The target is a Halobacterial output domain-containing protein from Natrinema.

Target sequence: MTGNDSSSTTNSRDDDSAGGFYTVHCDWNSTDSPSSAVVRAVADVTGRDVTAIQPLYEAIDPDALDRFLTHGKASARPRMLSFRFEHCDVTVDAEGRIDIKRLE

Starting nanobody, numbered sequentially along the chain: QVQLQESGGGLVQAGGSLRLSCTTSGLVSSLTFVSWFRQAPGEEREFVGAISTWFDRTDYADSVKGRFTISRDNAKNTFYLQMNSLKTEDTAVYYCAATGARGGGPFDLEQYWGQGTQVTVSS

The predicted pose of the binder on its target:
């Protein structure tokens, strides 16, 4: 796995980290919800089928995640969240970016 | 526990610059974000910017983007808010806050707060 994916779509993956650091870009306005995108991105990074990974709600409330990134007030708090899910460090923001680092 | 101490506030003329420091201590390896907020008298606390400790990603409020920069010095466990092109509207008490991966859930943001440092921008 080398180099960035320079595709013209808004849903691209960039796997150029020597440490397993991955970036996925999504469009919260025209594609999946943040919660759905996180599940698919983590499944893809870990090489597992979406049905084989733990339910997201065990790590973070999916509805709350979606509301925070799509409805939160920018002046009140940062519009990024970090949490652990499926042995990955995950950060997701309101701009559609998901950063994932496998911990094992 | 994480403790935060702000410093570097003061009086500065409009157009000037000021750098705030946030020194962190305690279980600092558990932090996921360090954030800056500000609050003027009679107003809501306002997000200024944040830096992810896991990925070194920064985010800024639109009102300060291009003028303020967050950076860190891991050797000193210190985060900085460099404020340039200051305006009278930037007058506020500035707080650093930190978010940890432990303790609360992922939505328990800004679990730790400093005492604040006053920034006053005169015209």

All structures here are modelled, and every verdict on binding is a prediction drawn from them, not a measurement.

Step 1 makes T32G in CDR1 and F55T in CDR2, and the pair comes out far behind the starting design in the prediction. Binder T32 originally rests on target S82, while F55 spreads across target F21, D89, T91, D99, I100 and K101. The variant cannot be placed reliably. Losing that broad aromatic contact is a likely cause, though the glycine may contribute. The starting design remains the template.

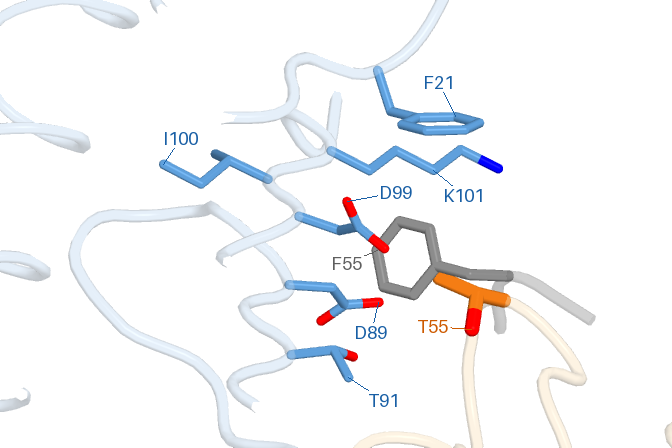
F55T, with the old side chain in gray, the new one in orange, and target F21, D89, T91, D99, I100 and K101 in blue. These views use one predicted model apiece and draw its polar contacts as dashes; only those that persist from model to model count as bonds in the text.

Step 2 combines A50E in CDR2 with E110Y in CDR3. In the prediction it comes out behind, so neither is kept. Binder A50 sits against target P78, and E110 only grazes target R77. With no dependable pose for the variant, one can only infer that a longer, charged side chain may fit poorly against the nonpolar proline ring.

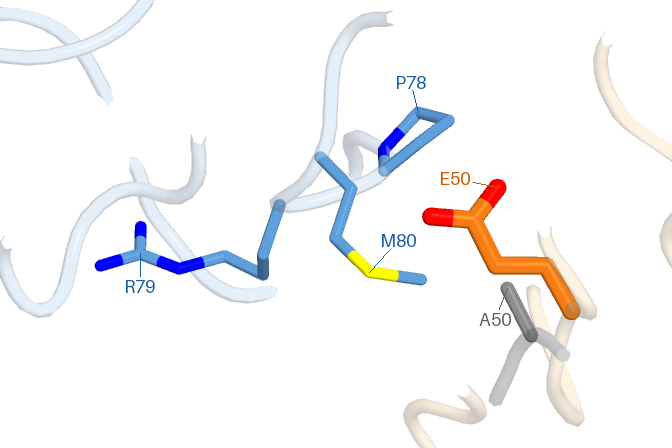
A50E beside target P78, R79 and M80.

Step 3, S52N in CDR2 with P106Y in CDR3, comes out about level in the prediction. Neither original residue has a steady partner. Binder N52 now meets target M80 and hydrogen-bonds to S82 and T91, while Y106 skims the surface. Binder R57 and D59 also gain contacts, but T32 loses its packing on target S82. The added hydrogen bonds bring no net advantage, and the template stays.

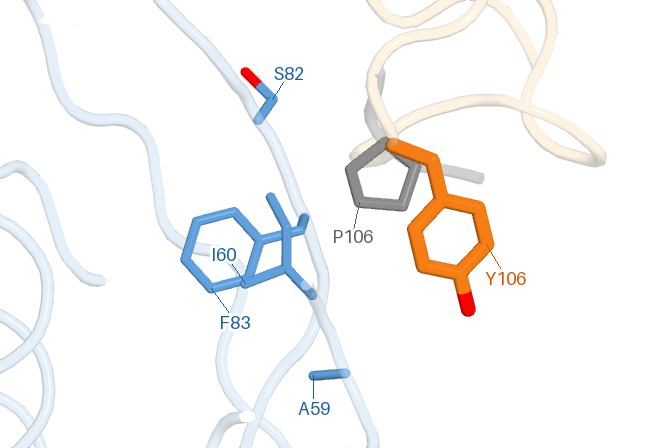
P106Y with target A59, I60, S82 and F83.

Step 4 introduces T32S and W54F, which together come out ahead in the prediction. Binder S32 hydrogen-bonds to the backbone of target S82, where threonine only packed. In CDR2, F54 keeps the tryptophan's contacts with target S82, F83 and D89, and its backbone now bonds to S82 and T91. The pose shifts, bringing binder F33 onto target F68 and P78. The smaller ring may let the loop settle against the target's strands, but neither mutation can be credited alone. Both enter the template.

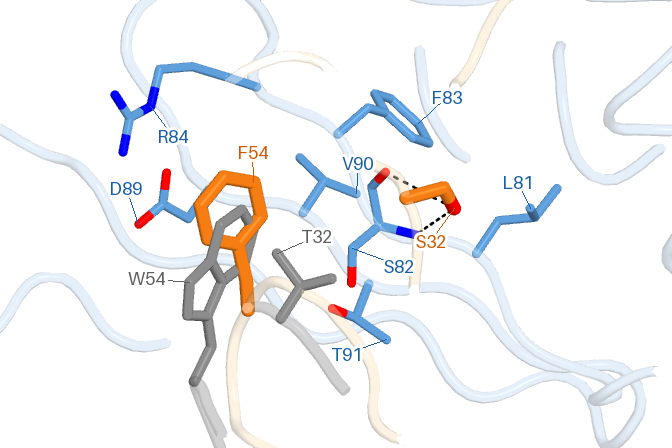
W54F and T32S among target L81, S82, F83, R84, D89, V90 and T91.

Step 5 pairs T58K in CDR2 with A101P in CDR3 and comes out behind in the prediction. Binder position 58 hardly reaches target M80 with either side chain. A101 only brushed target I60, whereas P101 lies against R84 and makes a backbone hydrogen bond with it. Elsewhere, binder F33 leaves target F68 and F54 loses its bond to target T91, which may outweigh the gains. Both mutations are dropped.

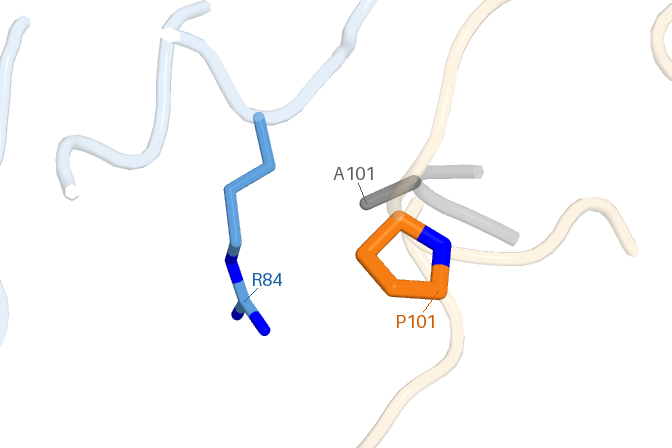
A101P near target R84, with the old binder laid onto the new pose.

Step 6 tries F33Y and F54V. The variant comes out far behind in the prediction and is set aside. Binder Y33 retains the contacts with target F68, P78 and L81, but V54 loses target F83 and the backbone bonds to S82 and T91. This suggests that valine is too small to replace the ring, although placing a tyrosine hydroxyl in a nonpolar patch could also cost something.

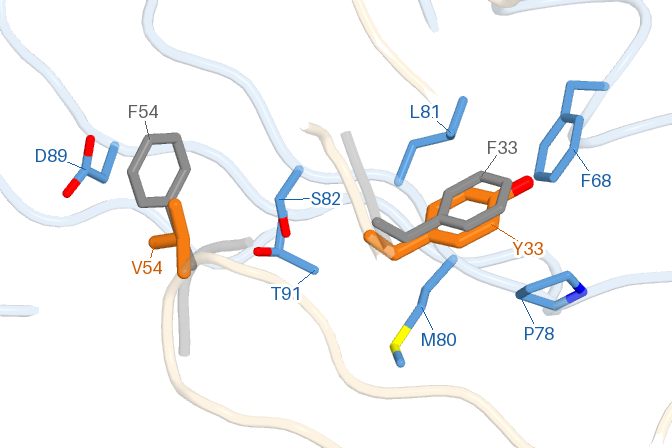
F54V and F33Y with target F68, P78, M80, L81, S82, D89 and T91.

In step 7, D59M alone comes out far behind in the prediction. The binder's CDR2 aspartate hydrogen-bonds to the backbone of target R79 and rests on M80. Methionine lacks the carboxylate for that bond, and the variant finds no reliable pose. The polar anchor probably helps position the binder, and D59 stays.

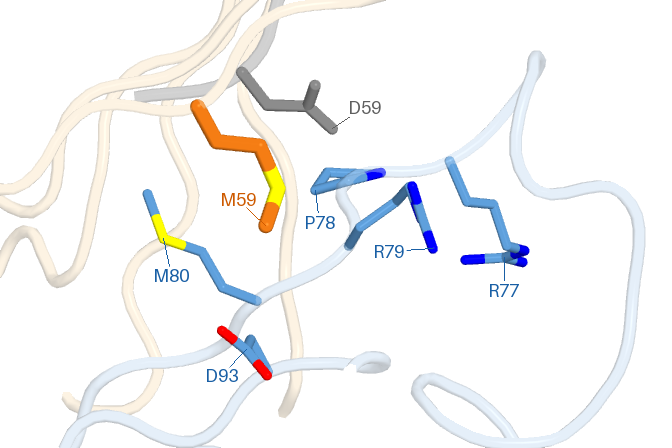
D59M near target R77, P78, R79, M80 and D93.

Step 8 is S52G, which leaves the prediction about even with the template. Binder S52 packed against target M80, which glycine scarcely reaches, and F54 loses its backbone bond to target T91. Neither contact seems essential by itself. The template keeps serine.

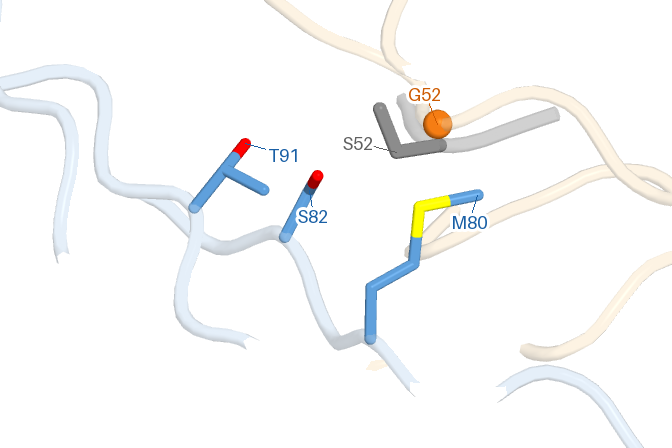
S52G beside target M80, S82 and T91.

Step 9 makes A101P on its own, and it comes out behind in the prediction. Binder position 101 trades a faint contact with target I60 for faint ones with S82, F83 and R84. As in step 5, binder F33 leaves target F68 and F54 loses its bond to target T91. Proline is thus enough for a setback without T58K, perhaps because it constrains CDR3 and disturbs the neighbouring loops. Alanine is retained.

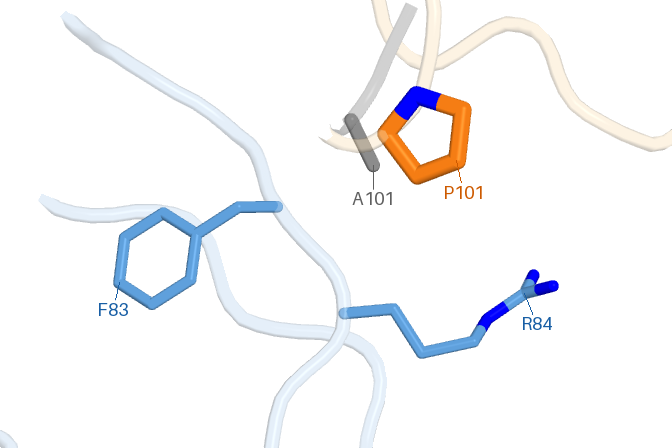
A101P by target F83 and R84, with the old binder laid onto the new pose.

With A50Y and R57V, step 10 comes out far behind in the prediction and is discarded. In the template, binder A50 touches target P78, and R57 in CDR2 forms salt bridges with target D93 and D99. The variant has no trustworthy placement. Valine cannot pair with those charges and tyrosine may crowd the proline, so either could be responsible.

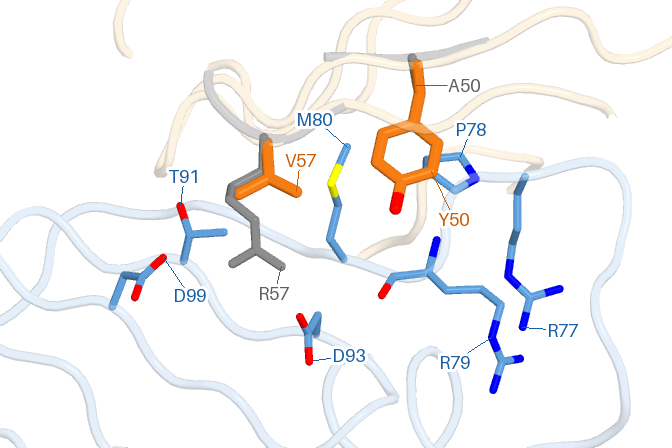
R57V and A50Y near target P78, M80, D93 and D99, with the variant laid onto the earlier design's pose.

Step 11 places G105V in CDR3, and the result comes out ahead in the prediction. Glycine had no lasting contact, and valine only brushes target D61, so the contacts do not explain the gain. V105 joins the template.

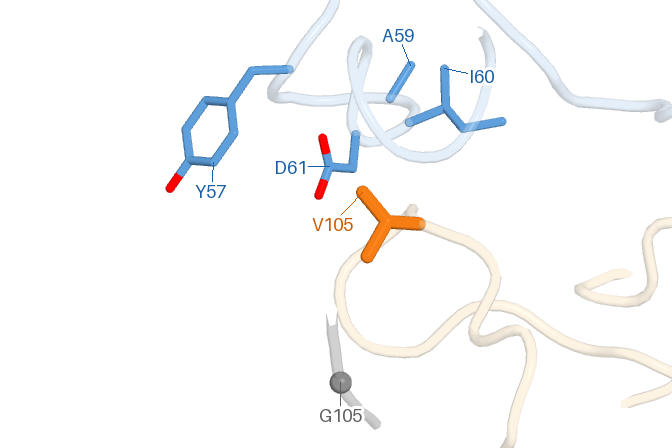
G105V near target Y57, A59, I60 and D61, with the old binder laid onto the new pose.

Step 12, F54G, comes out far behind in the prediction. The binder's backbone bonds to target S82 and T91 survive, but the ring's packing against S82, F83, R84 and D89 disappears. This single mutation points to the side chain as the valuable part, since the backbone bonds cannot make up for its absence. F54 stays.

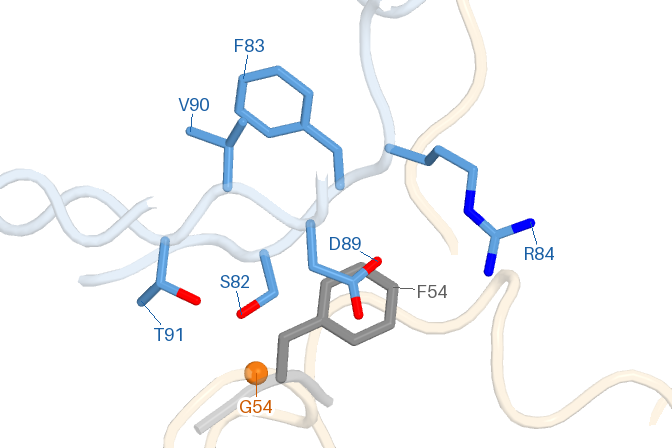
F54G with target S82, F83, R84, D89, V90 and T91.

Step 13 brings S32I together with I51T in CDR2. In the prediction the pair comes out far behind, leaving the template unchanged. Binder S32 had bonded to the backbone of target S82, while I51 made only glancing contact with target M80. No convincing pose emerges. Isoleucine adds bulk and lacks the hydroxyl for that bond, though I51T might instead unsettle the nanobody's own packing.

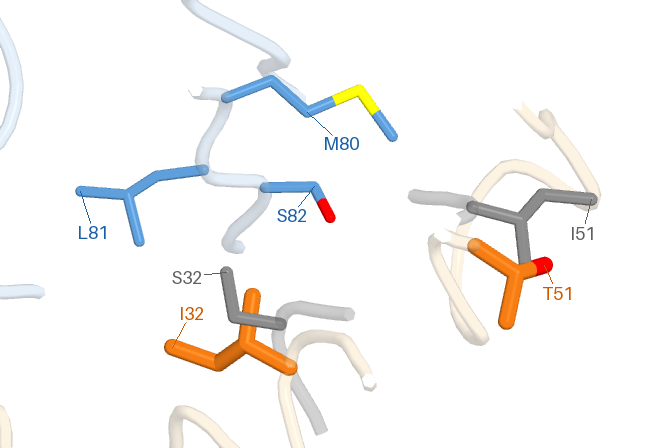
S32I and I51T beside target M80, L81 and S82.

Step 14 tests A50I with V105Y and comes out far behind in the prediction. Binder I50 still meets target P78, and Y105 finds no steady partner. Binder F47 loses target A76, and F54 loses its backbone bonds to target S82 and T91. Extra bulk at 50 may displace its neighbours, which would fit steps 2 and 10, but each case includes a second mutation. Neither change is kept.

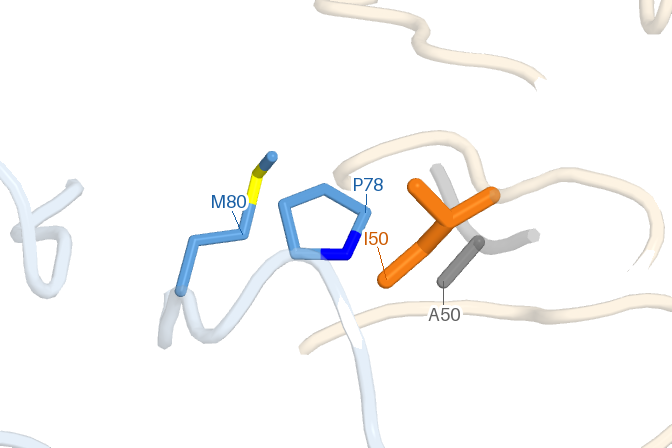
A50I next to target P78 and M80.

Step 15 makes F33M and S52D, and this variant comes out ahead in the prediction. Binder M33 keeps target P78 and L81 and exchanges F68 for M80. D52 gives up the serine's contact with target M80 and hydrogen-bonds to T91, while the backbone of binder F54 switches from target S82 and T91 to K101. Flexible methionine may suit the nonpolar patch, and aspartate is a good acceptor for a threonine hydroxyl, but their contributions cannot be separated. Both pass into the template.

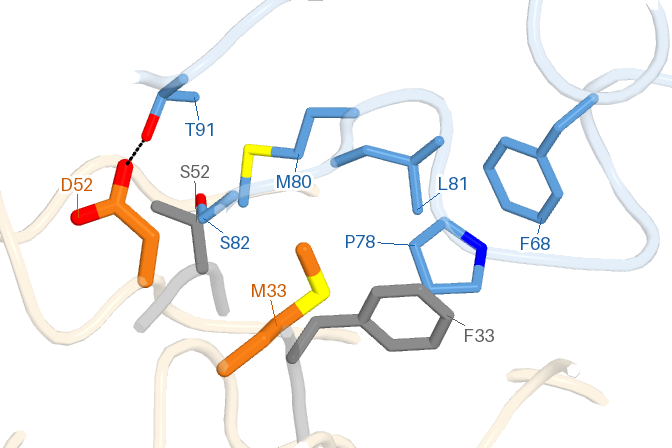
F33M and S52D among target F68, P78, M80, L81, S82 and T91.

In step 16, F55N and P106R come out far behind in the prediction. Binder F55 covered target F21 and the strand residues D89 to T91 and D99 to K101, whereas asparagine offers only a hydrogen bond to T91. R106, like the proline, stays marginal near target D61. The pose moves, and binder D52 and F54 lose their bonds to target T91 and K101. As in step 1, the missing ring is the likelier cause. The template stands.

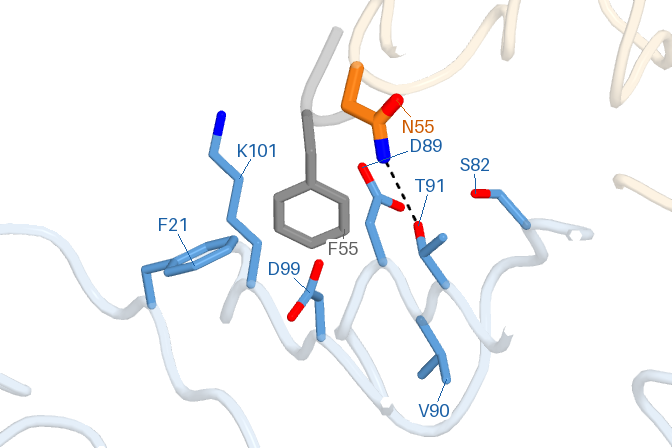
F55N with target F21, S82, D89, V90, T91, D99 and K101.

Step 17 combines R57Y with R102E in CDR3. It comes out behind in the prediction and is not adopted. Binder Y57 touches target D99, but the salt bridges to D93 and D99 are gone and the pose shifts. The mutations do remove like-charge pairings, binder R57 with target R97 and binder R102 with target R84, yet E102 gains no steady contact. The lost bridges plausibly outweigh that relief.

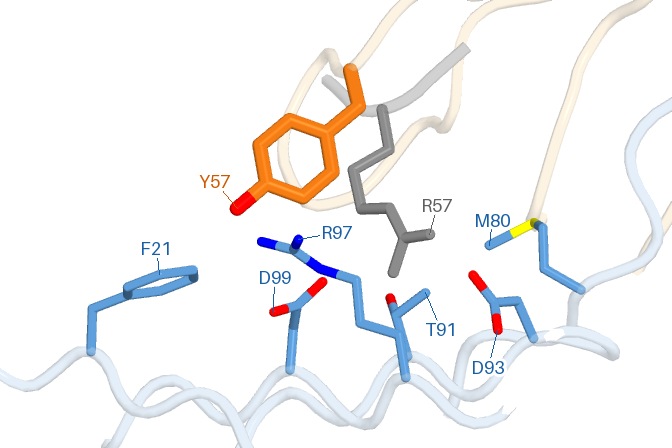
R57Y near target F21, M80, T91, D93, R97 and D99.

The best design is the template from step 15, which carries T32S, F33M, S52D, W54F and G105V. It comes out far ahead of the start in the prediction, with a confidently modelled interface.

Final sequence: QVQLQESGGGLVQAGGSLRLSCTTSGLVSSLSMVSWFRQAPGEEREFVGAIDTFFDRTDYADSVKGRFTISRDNAKNTFYLQMNSLKTEDTAVYYCAATGARGGVPFDLEQYWGQGTQVTVSS

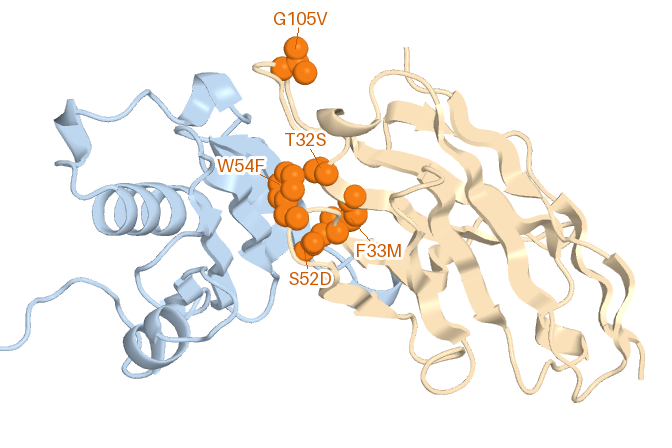
The whole final complex, with the target in pale blue, the binder in pale orange, and side chains that differ from the start as orange spheres.

Against this target, the predictions favor a binder whose CDR2 lays aromatic rings on the strands: F54 on target S82 to R84 and D89, and F55 across target F21, D89 to T91 and D99 to K101. Around the rings they favor polar anchors, with binder R57 bridging to target D93 and D99, D59 bonding to the backbone of target R79, and a small hydroxyl side chain at 32 reaching the backbone of target S82. Binder position 52 is more tolerant, with aspartate bonding to target T91 in the best design.

The target's stretch from A76 to L81 takes nonpolar side chains from binder M33, F47 and a small A50. In CDR3, F107 and L109 cover target I60, L81 and F68, and valine is favored over glycine at 105 for reasons the contacts leave open. The clearest changes to avoid, each seen alone, are removing the ring at binder position 54, methionine at 59 and proline at 101. Paired mutations also argue, less directly, against enlarging 50, shrinking 55, replacing R57, and glycine or isoleucine at 32.